Refining a minibinder against a Sediminispirochaeta Hpt protein

The target is an Hpt protein from Sediminispirochaeta, or possibly one domain of it. Its site is a mostly helical surface, joined by a short loop, and the binder is a 73-residue miniprotein. Every structure and effect on binding described here is predicted by computer, not measured.

Target sequence: MRCMETIIHFDAAESALRLDRETLLMLLDAFFSTREDYIKPIKGAIESRDAEALRSEAHRLKGAANNLRVTKIGTLAQTLEKSSSDADPSLLLSTLEQIEVSFSAGEKELSVLKSEV

Starting binder sequence: MSKAAKKILKFIKKLKKKGVSKKELIKAIAKEIIDIMGEANDSLYENDPDGYGGDDDEDIIEAIEIFREFAKQ

Here is the predicted structure of the unmutated complex.
């Protein structure tokens, strides 16, 4: 239960993407609501020991997360990307678990951001 | 016009032919932008010391501007 770290750096994302609040919330909603499009392929790649698939899928998640300034998930995805060939599968799955926790925490933050007018 | 922007415009045209609601269209376009962000180097995060490259910055920004204009209609 790690709820001390900010997941969505909202002001940074607004500035970087030159978007208003409402439009940025639409992008963030799309990112978080489709989390399984990242989680399932990453888990599959770890379980099948497919390092190239893991590296490719982790890179996709990193790019999307960093561009949206969801940097905790971006950093964890980078760890998977850089460790894809070397790390023990249990360590890779532990990193994926941290990604899943961070997605869940970010979804709660997004819900609060949406309720603020 | 950038490759990403052309892709988004073509995607919008395709979805409008299907007759999906504007709400569903916005969700689909947002997801397509997220996918483009994942395909690009880390172009909009310029302070990253691991550096993903920045050559795609204008490509993504133009696509995002098309999305912003569409969502505001």
């Amino acid at each position: 239960m790690r709820c001390m770290e900010t997941i969505i750096h909202f002001d940074a994302a607004e500035s970087a993407l030159r978007l208003d609040r409402e439009t940025l919330l639409m992008l963030l909603d799309a990112f978080f609501s489709t989390r399984e499009d990242y989680i399932k392929p990453i888990k599959g790649a770890i379980e099948s020991r497919d390092a190239e698939a893991l590296r490719s899928e982790a890179h996709r998640l990193k790019g999307a997360a960093n561009n949206l300034r969801v940097t905790k998930i971006g950093t964890l995805a980078q760890t998977l990307e850089k460790s894809s060939s070397d790390a023990d599968p249990s360590l890779l799955l532990s990193t994926l678990e941290q990604i899943e926790v961070s997605f869940s925490a970010g979804e709660k933050e997004l819900s609060v951001l949406k309720s603020e007018v | 016009m950038s490759k990403a922007a052309k892709k988004i415009l073509k995607f919008i045209k395709k979805l409008k032919k299907k007759g999906v609601s504007k709400k569903e269209l916005i969700k689909a376009i947002a997801k397509e932008i997220i996918d483009i962000m994942g395909e690009a180097n880390d172009s909009l995060y310029e302070n990253d010391p691991d550096g993903y490259g920045g050559d795609d910055d204008e490509d993504i920004i133009e696509a995002i501007e098309i999305f912003r204009e569409f969502a505001k209609q």

On the target, the site includes Leu17, Thr23, Met26, Leu27, Phe31, His59, Arg60, Asn67 and Leu68 in helices, and Arg18, Leu19 and Asp20 in the loop. Each candidate carries one or more replacements in the binder and is compared with the working design, the best version so far.

The first candidate, I34A in helix 2, is expected to reduce affinity greatly. The binder's Ile34 rests against the target's Leu27, Phe31 and Leu68, whereas alanine only grazes the target's Tyr38 and Ala64. A lone methyl group probably leaves this hydrophobic patch underfilled, so isoleucine stays.

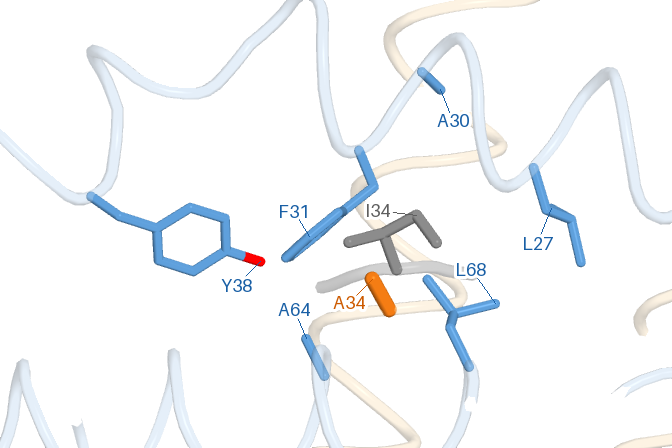
I34A near the target's Leu27, Phe31 and Leu68, with the old side chain in gray, the new one in orange and target residues in blue. These views use one predicted model apiece and draw its polar contacts as dashes; some don't hold up in repeat predictions, and the text doesn't count them.

Combining M37S in helix 2 with F67V in helix 3 is also expected to reduce affinity sharply. The binder's Met37 lies against the target's Leu17, Ala64, Asn67 and Leu68, and its Phe67 covers the target's Thr23, Met26 and Leu27. With both shortened, no reliable binding position emerges. Lost nonpolar surface is a plausible cause, though neither replacement can be blamed alone.

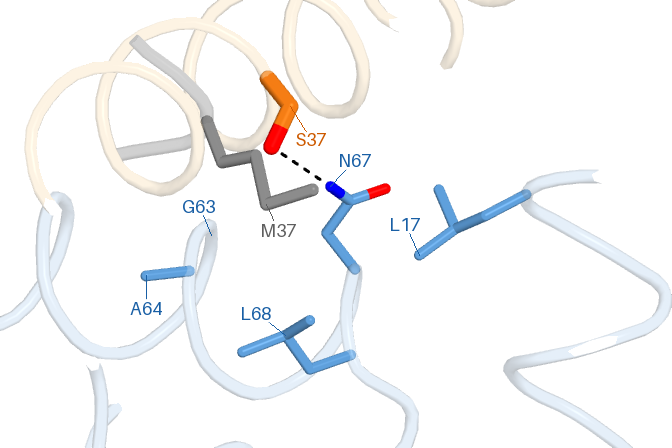
M37S with the target's Leu17, Ala64, Asn67 and Leu68.

Y52N in a loop and K72N in helix 3 together leave predicted affinity about the same. Binder position 52 makes no lasting contact with either side chain, while Asn72 only brushes the target's Asp20 and Thr23, where lysine had no stable partner. The working design is unchanged.

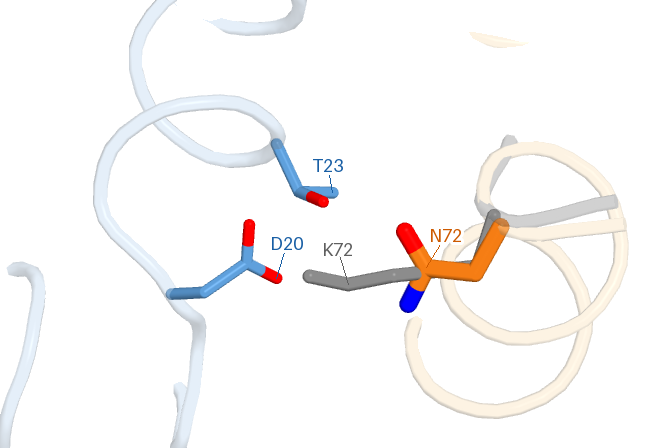
K72N beside the target's Asp20 and Thr23.

The loop replacement D50Q is expected to have little effect on affinity. Neither aspartate nor glutamine engages the target consistently. A salt bridge appears between the binder's Glu46 and the target's Lys82, but brings no clear benefit, and the candidate is set aside.

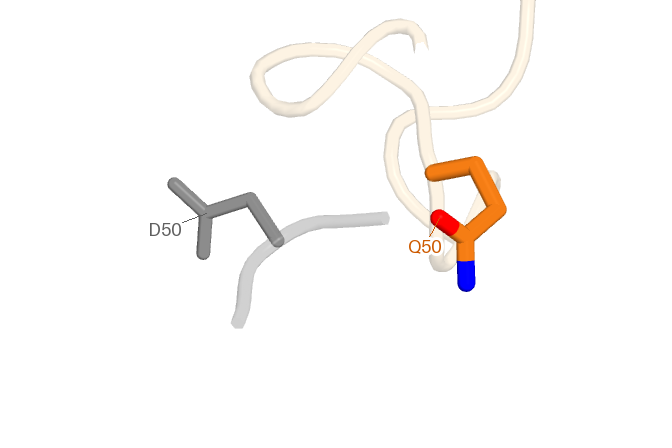
D50Q, with the old binder overlaid on the new pose and no target residue close enough to be drawn.

Pairing Y45H in the loop with F67Y in helix 3 is expected to reduce affinity. The binder's Tyr45 lies against the target's Asn66, Arg69 and Thr71, but histidine makes only glancing contacts. Its Tyr67 keeps the target's Met26 and Leu27 and loses Thr23. The added hydroxyl may suit this largely nonpolar surface poorly, although the pairing leaves the cause open. Both are dropped.

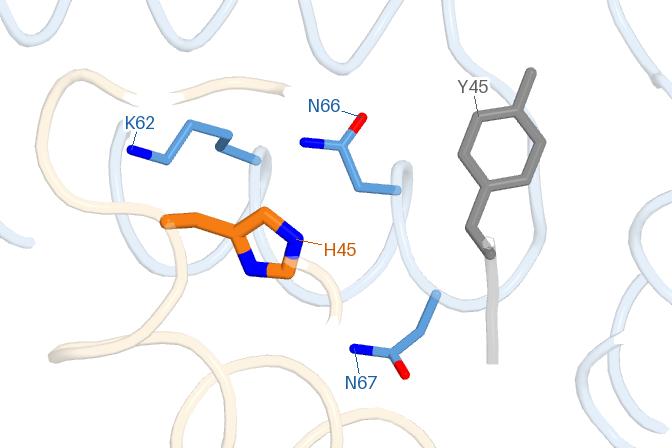
Y45H near the target's Lys62, Asn66 and Asn67, with the old binder overlaid on the new pose.

With A30R in helix 2, expected affinity falls. The binder's Ala30 sits lightly against the target's Met26, Leu27 and Ala30. Arginine forms a salt bridge with the target's Asp29, but the binder shifts, its Met37 losing the target's Leu17 and its Phe67 losing Thr23. The long side chain seems to cost more in fit than the charge pair returns, so alanine remains.

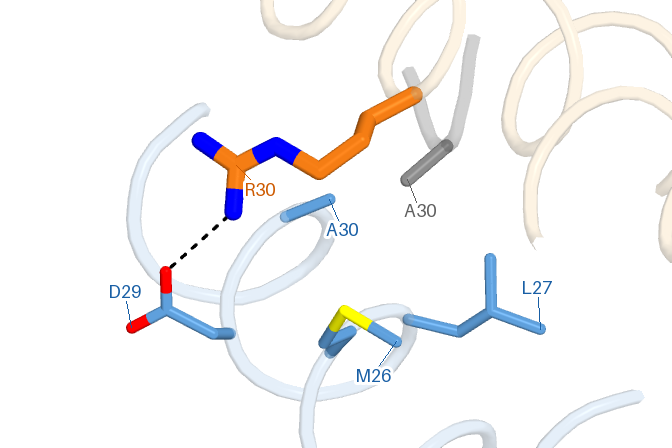
A30R with the target's Met26, Leu27, Asp29 and Ala30.

Y45P is expected to leave affinity essentially unchanged. Proline gives up the contacts that the binder's loop tyrosine makes with the target's Asn66, Arg69 and Thr71, which suggests that they contribute little. With nothing gained, the working design stands.

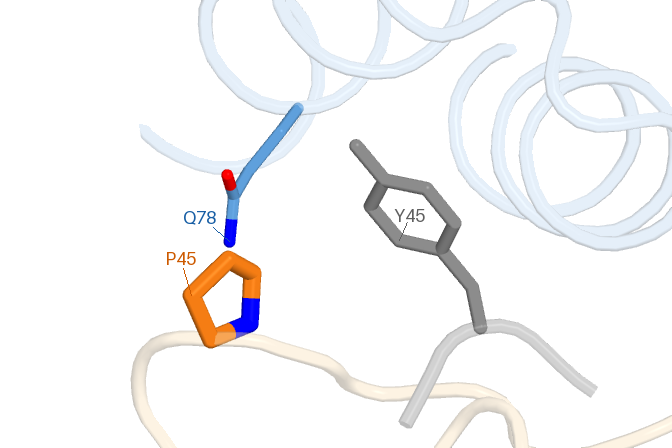
Y45P and the target's Gln78, with the old binder overlaid on the new pose.

A candidate with G38Y in helix 2 and F67V in helix 3 is expected to reduce affinity greatly. The binder's Gly38 skims the target's His59, Arg60, Gly63 and Ala64, so a tyrosine may find no room, while valine removes the ring at binder position 67. The complex can no longer be modelled with confidence. Either replacement could be responsible, and neither is kept.

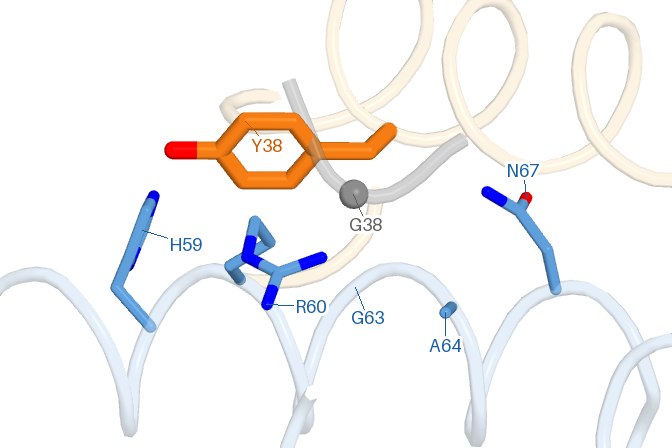
G38Y with the target's His59, Arg60, Gly63, Ala64 and Asn67.

Two loop replacements, Y45H and Y52F, make little difference to predicted affinity. The binder's His45 retains only a faint touch on the target's Asn66, and Phe52, like the tyrosine, has no regular partner. Neither is adopted, but the tolerance of histidine here makes F67Y the likelier cause of the earlier loss with Y45H and F67Y.

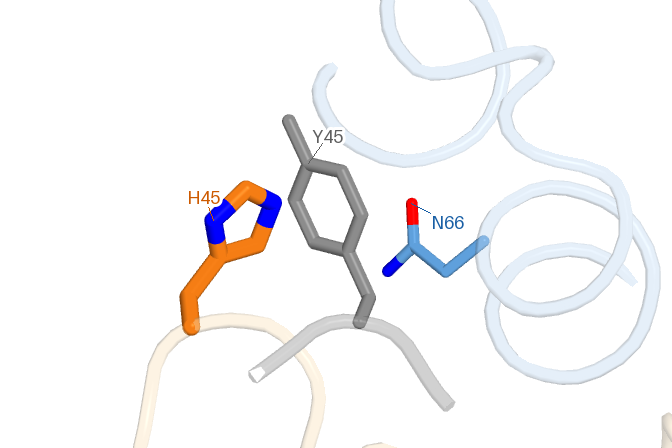
Y45H near the target's Asn66, with the old binder overlaid on the new pose.

On its own, Y52N is expected to be neutral for affinity. This loop position of the binder forms no persistent contact before or after, which probably explains its indifference to side chain chemistry. Tyrosine stays.

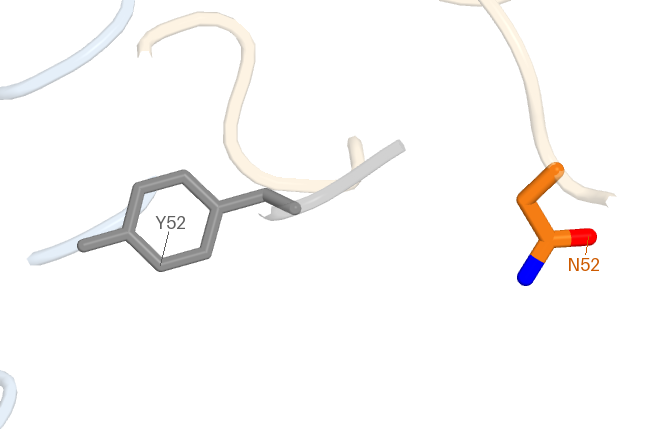
Y52N, with the old binder overlaid on the new pose and no target residue near enough to be drawn.

I61F in helix 3 leaves expected affinity where it is. Isoleucine and phenylalanine both lean on the target's Leu17 and Arg18. The spot apparently accepts either hydrophobic shape, but the ring reaches no new partner and is not carried forward.

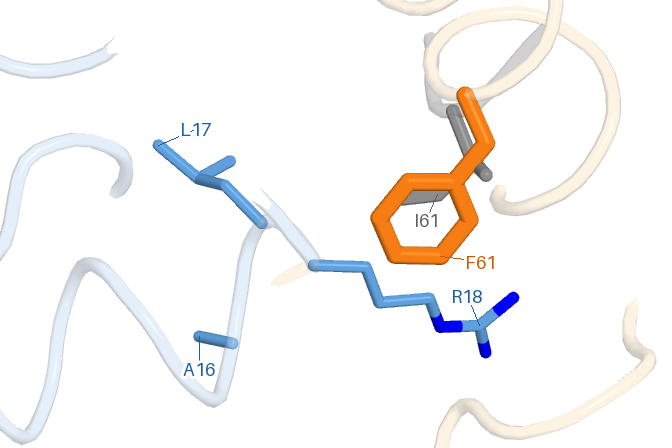
I61F beside the target's Ala16, Leu17 and Arg18.

The loop replacement A40P is expected to enhance affinity. The binder's Ala40 has no stable contact, proline just reaches the target's His59, and the binder's Tyr45 loses the target's Asn66 and Thr71. These contacts do not explain the gain. Proline restricts the backbone and may steady the loop after helix 2. This candidate becomes the working design.

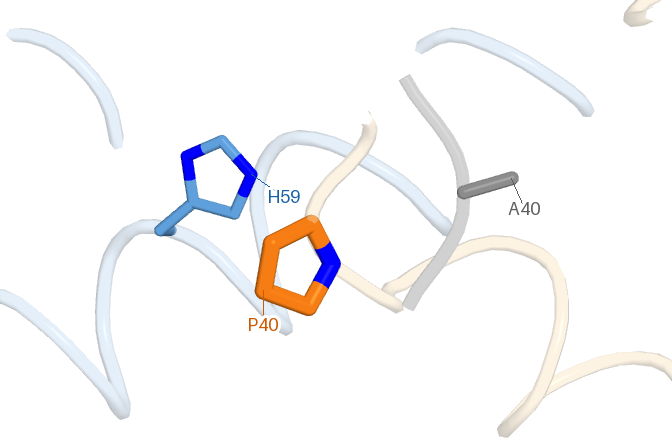
A40P near the target's His59, with the old binder overlaid on the new pose.

Adding I64A and R68Q, both in helix 3, is expected to enhance affinity further. In the working design, the binder's Ile64 meets the target's Leu19 and Leu27, and alanine keeps only Leu19. The binder's Arg68 touches the target's Thr23 and forms a salt bridge with Asp20. Glutamine instead nestles against Leu19 and Thr23, hydrogen bonding to Thr23 and to the backbone of Asp20. A smaller neighbour may help the amide settle there, but the credit cannot be divided. Both replacements join A40P in the working design.

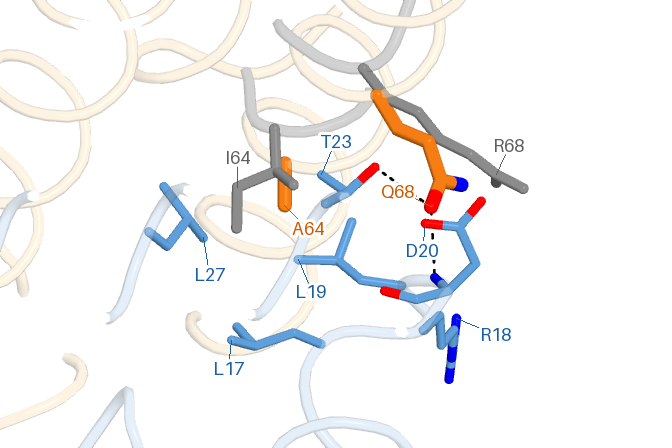
R68Q and I64A with the target's Leu19, Asp20, Thr23 and Leu27.

N41G with Y45P, both in the loop, is expected to change affinity very little. The binder's Tyr45 now rests on the target's His59 and hydrogen bonds to Asn67, and proline does neither. The binder's Gly41 grazes the target's His59, where asparagine had no settled contact. The tyrosine again looks dispensable, but the pair is not adopted.

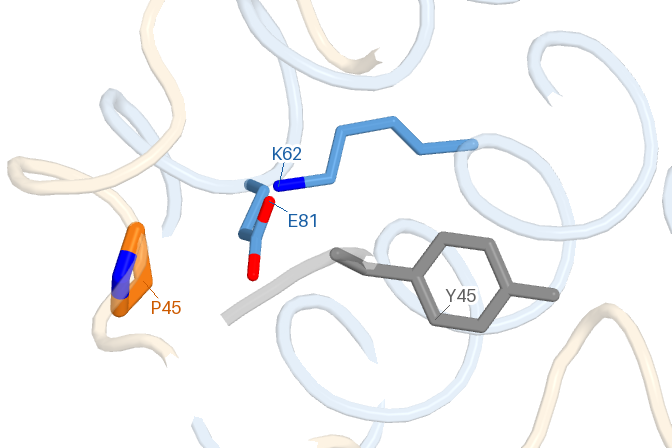
Y45P with the target's Lys62 and Glu81, the old binder overlaid on the new pose.

Predicted affinity also holds roughly level when Y45P is paired with K72N. The same tyrosine contacts vanish, and the salt bridge that the binder's Lys72 now makes with the target's Asp20 gives way to a light touch. That charge pair, near the end of helix 3, appears to matter little. The working design stands.

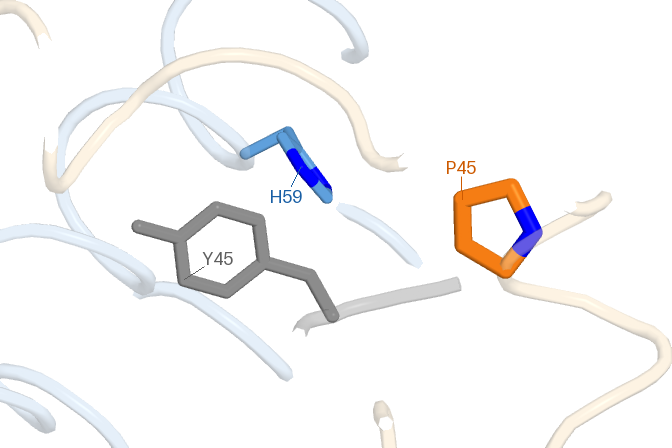
Y45P near the target's His59, with the old binder overlaid on the new pose.

A64E in helix 3 is expected to reduce affinity. The binder's Ala64 touches the target's Leu19, and glutamate reaches Leu17 as well. Despite the added contact, a carboxylate beside two leucines probably sheds water without finding a compensating charge. Alanine is retained.

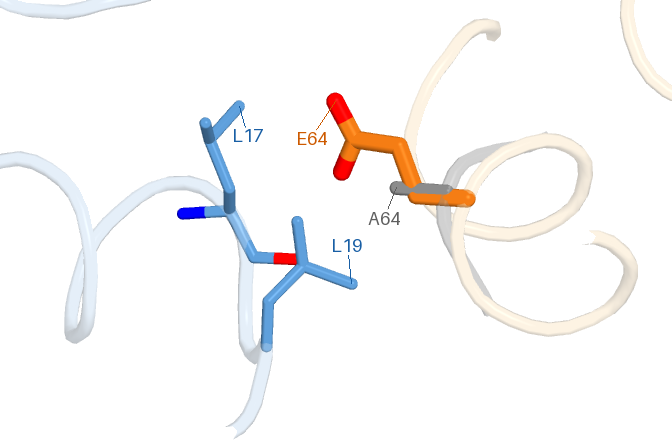
A64E with the target's Leu17 and Leu19.

The best design overall carries A40P, I64A and R68Q. It is expected to bind far better than the starting design, and its interface is modelled with confidence.

Final binder sequence: MSKAAKKILKFIKKLKKKGVSKKELIKAIAKEIIDIMGEPNDSLYENDPDGYGGDDDEDIIEAAEIFQEFAKQ

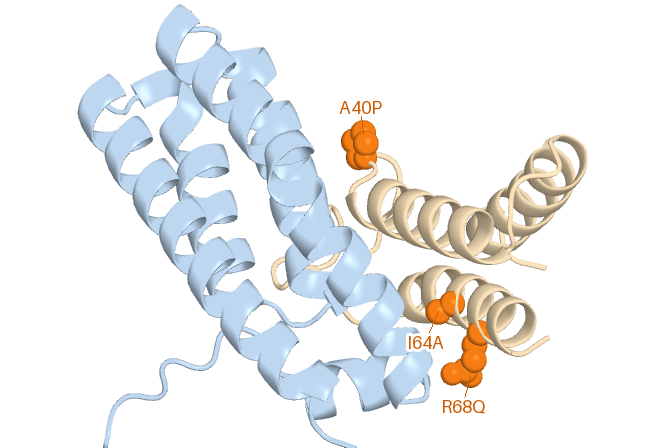
The final complex, with the target in pale blue, the binder in pale orange and side chains that differ from the start as orange spheres.

For this target, the predictions favor a binder that covers the hydrophobic surface around Leu17, Met26, Leu27, Phe31 and Leu68 with substantial nonpolar side chains. The clearest case is the binder's Ile34, which lies against the target's Ala30 and Phe31 in the final model. The binder's Met37 and Phe67 also seem worth preserving, though they are replaced only in combinations, and its position 61 accepts isoleucine or phenylalanine.

Around that core, the predictions favor a small residue at binder position 30, proline at 40, and alanine at 64 together with glutamine at 68, whose amide hydrogen bonds to the target's Thr23 and Asp20 backbone. Binder positions 45, 50, 52 and 72 tolerate the replacements tried, in at least some combinations. The changes to avoid are shrinking the binder's hydrophobic core residues, placing arginine at 30 or glutamate at 64 and, less certainly, adding bulk at 38 or a hydroxyl at 67.